The target was a Rap1a immunity protein domain-containing protein from Rhizobium, possibly a single domain of it. Its site combined a helical surface with an adjoining loop, and the binder was a nanobody. All structures and outcomes described here were computed, and none was confirmed by experiment.

Target sequence: MKRPAVLRFVLPLLALFSSTTAHADPAFMTGNKLFEYCQTNRLFVVGYMMGVVDKGLYDSSAADYGLTREPDSRELKVIGTFVRTNRCVPDGATSGQMVDVICKWLNEHPADRHKYGPTLINNAFAEVWPCE

Starting nanobody, numbered sequentially along the chain: QVQLVESGGGSVQAGGSLRLSCAASGVTSYIYELGWFRQAPGKQREFVAAIHLVLDRTYYADSVKGRFTITRDNAKNTMYLQMDSLKPEDTAVYYCNAKRLNLSLRTERYWGQGTQVTVSS

At the outset, the nanobody's CDR1 and CDR2 lay along the target helix bearing Leu57, Tyr58, Ser61, Asp64 and Tyr65. CDR3 touched that helix and also reached the target stretch from Arg84 to Asp91. Each trial was built on the running best, initially this starting design.

## Trial 1: Y59K and R100M

In the Y59K/R100M variant, predicted recognition of the target was far poorer than in the running best. Binder Tyr59 in CDR2 had rested against target Tyr65 and Thr68, while Arg100 in CDR3 had formed a salt bridge with target Asp91. The variant could not be placed reliably, so its contacts were unknown, and neither swap could be blamed alone.

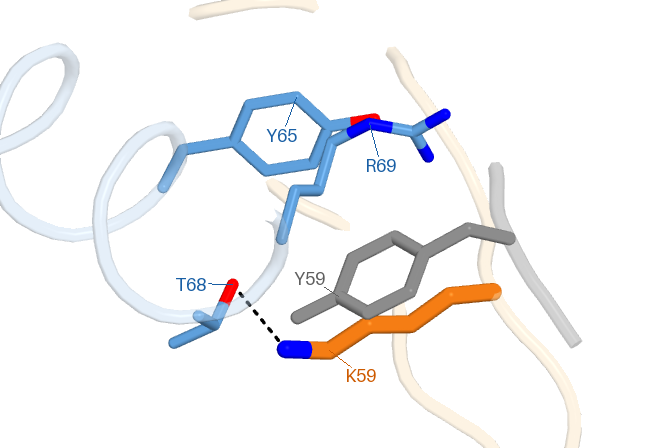
Y59K near target Tyr65, Thr68 and Arg69, with the old side chain gray, the new one orange and target residues blue. Each close-up shows one of several predicted models, with close polar atoms joined by dashes; a bond that most other predictions lack is treated as absent in the text.

## Trial 2: R57Y

Upon the R57Y swap, the complex was predicted to form less readily. The old arginine and the new tyrosine in CDR2 both leaned on target Tyr65, but nearby binder Tyr59 lost contact with target Thr68. A rigid ring may have fitted here less comfortably than a flexible, positive side chain.

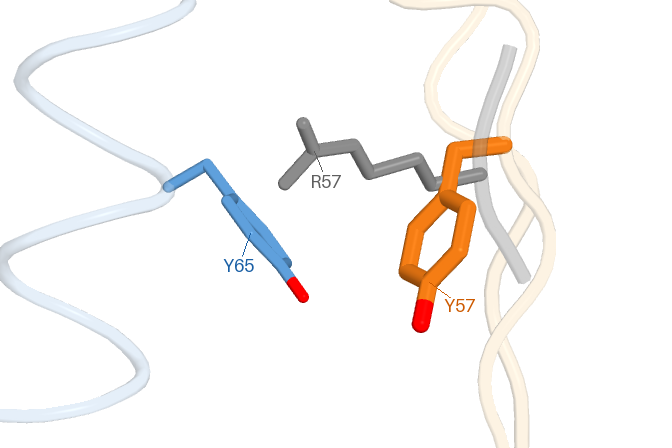
R57Y beside target Tyr65.

## Trial 3: Y32R and L101H

The computed verdict on Y32R with L101H was strongly detrimental. Binder Tyr32 in CDR1 had touched target Ser61 and hydrogen-bonded to Asp64, and Leu101 in CDR3 had covered target Leu57, Ser60 and Ser61. No dependable arrangement emerged for the variant. Making both positions more polar may have disrupted their shared patch on the helix.

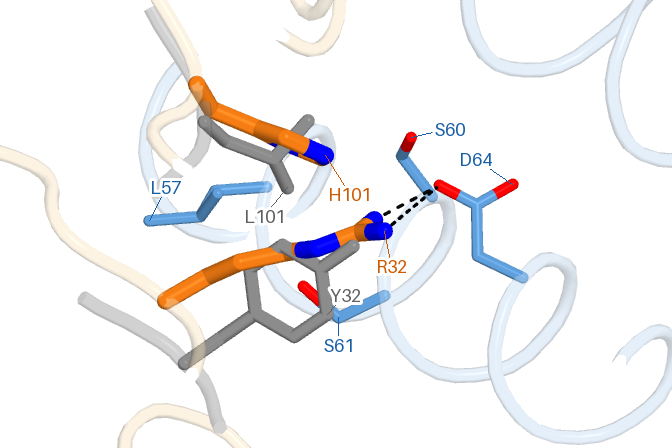
Y32R and L101H near target Leu57, Ser60, Ser61 and Asp64.

## Trial 4: V54P and L105F

In the V54P/L105F variant, predicted recognition improved over the running best, and both swaps were carried forward. Binder Pro54 in CDR2 met target Tyr58 as valine had, and Phe105 in CDR3 kept leucine's contacts with target Gly56, Leu57 and Arg84. These unchanged partners did not explain the gain. Proline may have stiffened its loop, or phenylalanine may have filled the space beside the small glycine more fully.

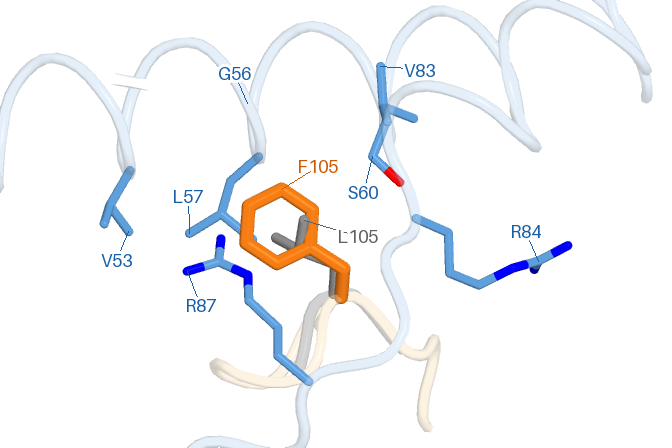
L105F among target Val53, Gly56, Leu57, Ser60 and Arg84.

## Trial 5: S104G and F105V

With S104G and F105V, the modelled complex formed less readily. Binder Ser104 had touched target Cys88 and hydrogen-bonded to the Val89 backbone, whereas glycine only grazed the loop. Binder Val105 lay against target Arg84 and Thr85, no longer reaching Gly56 or Leu57. Together, the smaller residues probably loosened the hold of CDR3 on both loop and helix.

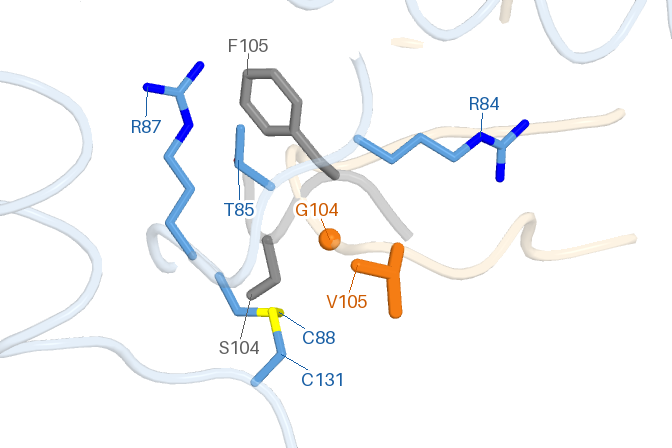
S104G and F105V near target Arg84, Thr85, Arg87 and Cys88, with the old binder laid onto the new pose.

## Trial 6: L55F and N102Y

The pairing of L55F with N102Y was predicted to be strongly detrimental. In CDR2, Phe55 added target Tyr58 to leucine's contacts with Ala62 and Tyr65. In CDR3, Tyr102 settled against target Asp91, which asparagine had only brushed. However, binder Arg57, Tyr59 and Leu101 lost touch with target Tyr65, Arg69 and Ser60, respectively, suggesting that the added bulk displaced neighbours.

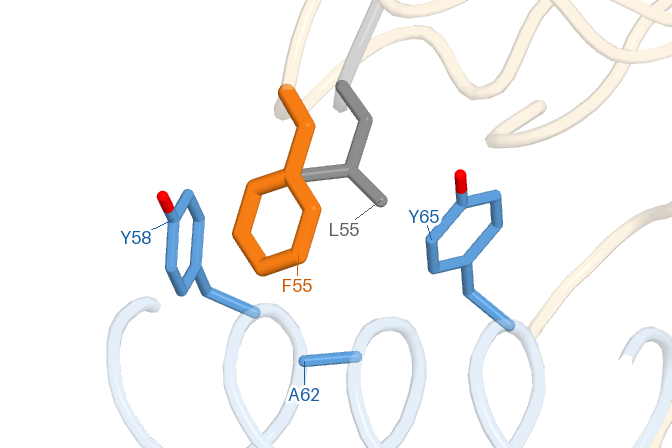
L55F beside target Tyr58, Ala62 and Tyr65.

## Trial 7: Y32K

In the Y32K variant, predicted recognition was poorer than in the running best. Lysine still touched target Ser61 and replaced tyrosine's hydrogen bond to Asp64 with a salt bridge. Binder Lys99, however, lost its own bridge to that aspartate, and binder Tyr59 and Leu101 also shed contacts. The new charge seemingly competed for an acid that already had a partner.

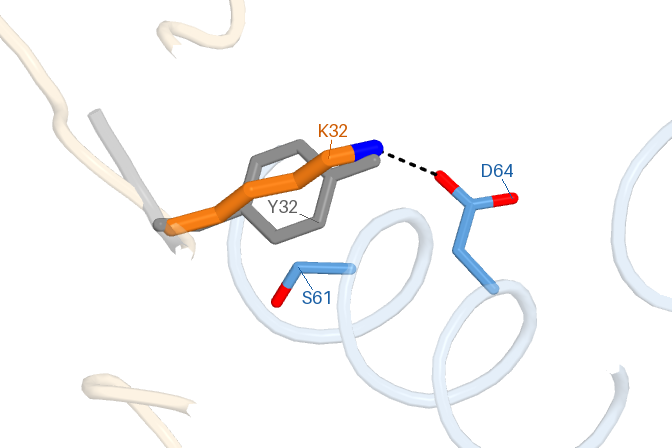
Y32K beside target Ser61 and Asp64.

## Trial 8: H52W and F105S

Upon H52W and F105S, the complex was expected to form less readily. Binder Trp52 in CDR2 kept histidine's hydrogen bond to the target Ser61 backbone, lost the one to its side chain, and spread onto Tyr58 and Ala62. Binder Leu55 meanwhile left target Ala62 and Tyr65, and Ser105 scarcely reached the surface that phenylalanine had covered. Crowding in CDR2, a gap under CDR3, or both could have been responsible.

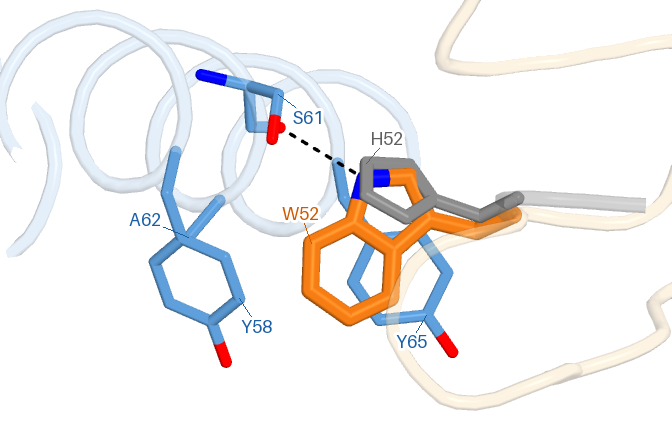
H52W among target Tyr58, Ser61, Ala62 and Tyr65.

## Trial 9: N102R

The computed effect of N102R was essentially inconsequential, and the swap was not kept. Arginine lay more closely against target Asp91 than asparagine had, but formed no salt bridge. Binder Ser104 also lost its hydrogen bond to the target Val89 backbone, which may have offset any benefit.

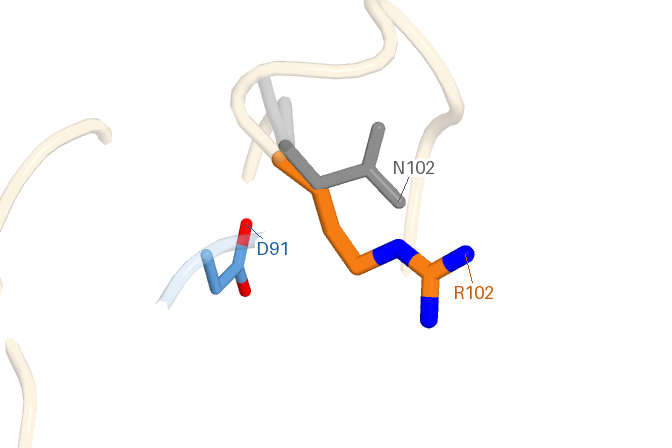
N102R beside target Asp91.

## Trial 10: L103H and S104P

In the L103H/S104P variant, predicted recognition fell far below that of the running best. Binder Leu103 had rested on target Val89 and Asp91, with a backbone hydrogen bond to the latter, whereas histidine touched Cys88 instead. Binder Pro104 shifted to target Arg84, and serine's bond to Val89 disappeared. Proline has neither a hydroxyl nor a backbone NH to donate, and the pair apparently pulled CDR3 out of register with the target loop.

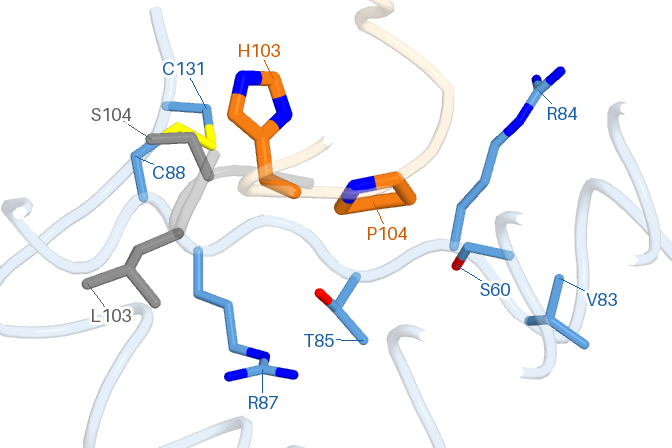
L103H and S104P near target Arg84, Thr85, Arg87 and Cys88, with the old binder laid onto the new pose.

## Trial 11: L103R and F105E

With L103R and F105E, the modelled complex formed less readily. Binder Arg103 kept the contact with target Val89 and the backbone bond to Asp91, and added a hydrogen bond to the Ala93 backbone. Binder Glu105 bonded to target Ser60 and formed a salt bridge with Arg87, but abandoned Gly56, Leu57 and Arg84. The polar gains probably did not repay the lost hydrophobic cover.

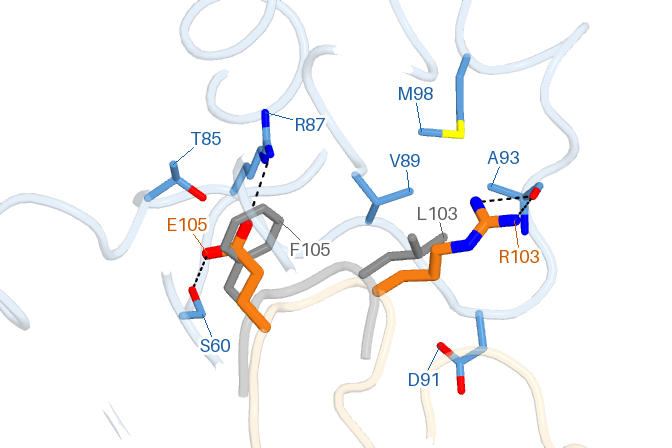
L103R and F105E near target Ser60, Arg87, Val89, Asp91 and Ala93.

## Trial 12: Y30R

The computed verdict on Y30R was beneficial, and this variant became the running best. Arginine in CDR1 preserved tyrosine's contact with target Leu57 and added a salt bridge to Asp91, while binder Phe105 gained contact with target Val53. Arginine likely suited the position because its hydrocarbon stem could lie on the leucine while its charged tip reached the acid.

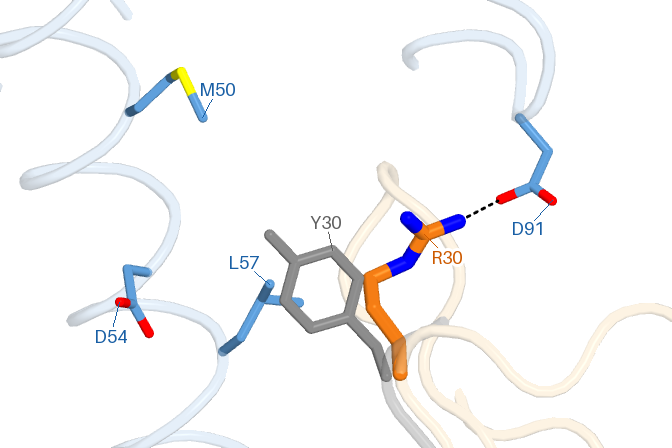
Y30R near target Leu57 and Asp91.

## Trial 13: L103E

In the L103E variant, predicted recognition was far poorer than in the running best. Glutamate still touched target Val89 but brought a negative charge close to Asp91, and leucine's backbone bonds to target Arg87 and Asp91 were lost. Binder Ser104 also let go of target Cys88 and Val89. Charge repulsion plausibly unseated this part of CDR3.

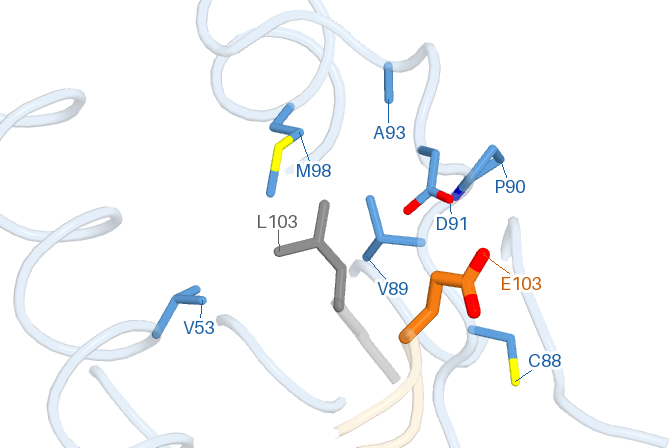
L103E near target Cys88, Val89 and Asp91.

## Trial 14: L55F

Upon L55F alone, the complex was predicted to form less readily. Phenylalanine met the same target residues as leucine did in the running best: Tyr58, Ala62 and Tyr65. Binder His52 lost its bond to the target Ser61 backbone, and binder Arg57 again parted from target Tyr65. As in trial 6, the ring seemed to crowd its neighbours.

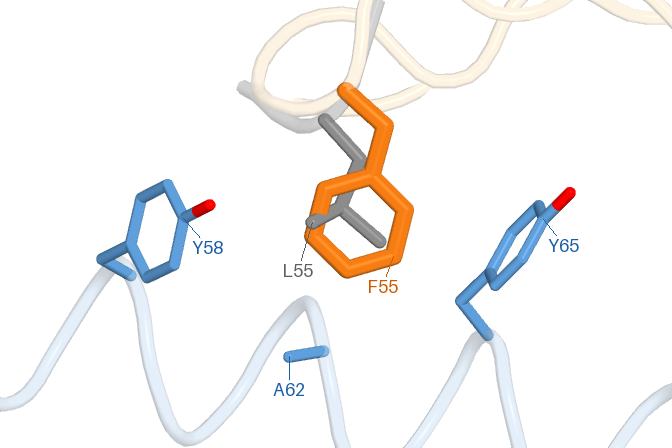
L55F against target Tyr58, Ala62 and Tyr65.

## Trial 15: P54V and R100F

The combination of P54V and R100F was predicted to be detrimental. Restoring valine at binder position 54 preserved the contact with target Tyr58, while Phe100 only skimmed target Asp91, with which arginine had formed a salt bridge. Losing that bridge was the more visible cost, although removing proline may also have mattered.

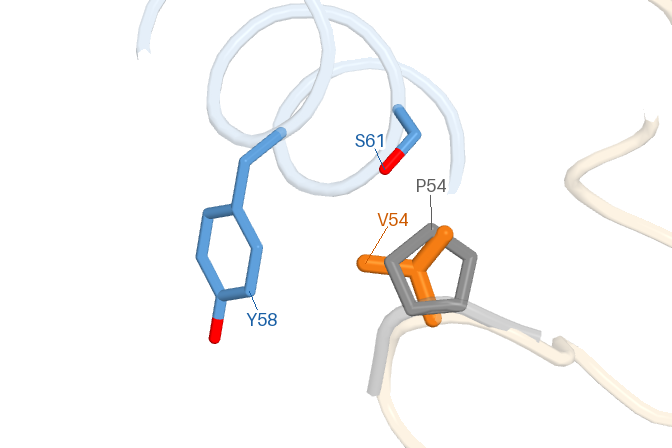
P54V near target Tyr58 and Ser61.

## Trial 16: L101I and L103R

In the L101I/L103R variant, predicted recognition was much poorer than in the running best. Binder Ile101 retained target Leu57 but lost Ser60 and Ser61, perhaps because isoleucine branches closer to the backbone. Binder Arg103 again reached target Val89 and Ala93, but lacked leucine's backbone bonds to Arg87 and Asp91. The two losses could not be weighed separately.

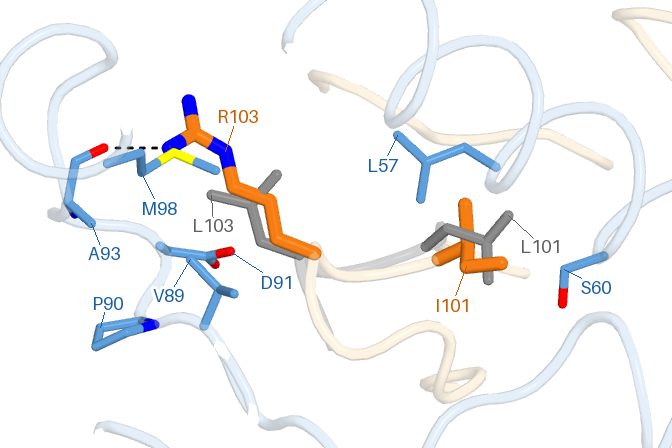
L101I and L103R near target Leu57, Ser60, Val89, Asp91 and Ala93.

## Trial 17: R57K and S104N

With R57K and S104N, the modelled complex formed more readily, and both swaps were kept. Binder Lys57 leaned on target Tyr65 as arginine had. Binder Asn104 retained serine's interactions with target Cys88 and Val89 and added hydrogen bonds to Thr85 and Arg87. Binder Arg106 also moved away from the like charge of target Arg84. The richer bonding to the loop offered a likely explanation, but neither swap was tested alone.

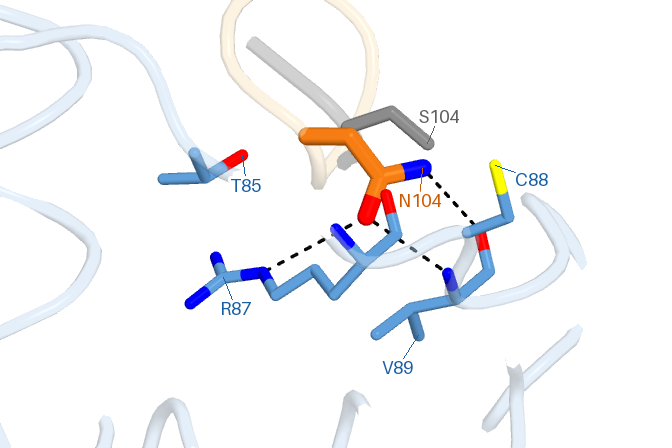
S104N among target Thr85, Arg87, Cys88 and Val89.

## The final design

The overall best carried Y30R, V54P, R57K, S104N and L105F. It was predicted to recognise the target far better than the starting design, with a confidently modelled interface.

Final sequence: QVQLVESGGGSVQAGGSLRLSCAASGVTSRIYELGWFRQAPGKQREFVAAIHLPLDKTYYADSVKGRFTITRDNAKNTMYLQMDSLKPEDTAVYYCNAKRLNLNFRTERYWGQGTQVTVSS

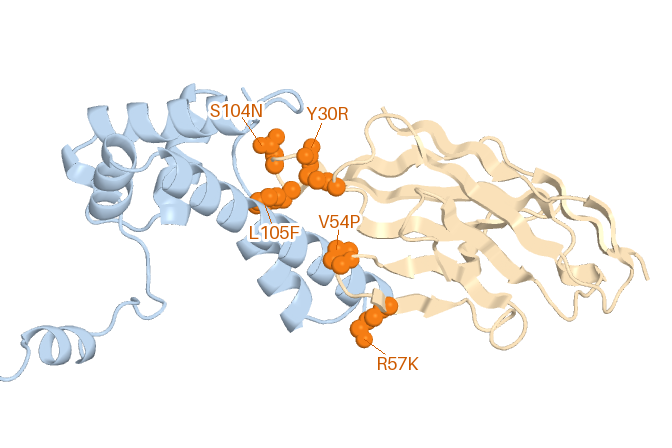
The final complex, with the target pale blue, the binder pale orange and side chains that differ from the start as orange spheres.

Along the target helix, the predictions favored a close fit without crowding. Binder Tyr32 and Lys99 shared target Asp64, while His52, Pro54, Leu55, a flexible positive residue at 57 and Tyr59 covered the surface from target Tyr58 to Arg69. Binder Leu101 and Phe105 supplied hydrophobic cover around target Leu57. At the target loop, the favored designs offered arginines at binder positions 30 and 100 to Asp91, leucine at 103 to Val89, and a small hydrogen-bonding residue at 104.

The clearest things to avoid, as single swaps, were an acid at binder position 103, lysine at 32, and aromatic rings at 55 or 57. Small or charged residues at 105 and the removal of Arg100 were also disfavored, though only in combination with other swaps. Throughout, a new salt bridge or broader contact tended to help the prediction only when the main neighbouring interactions survived.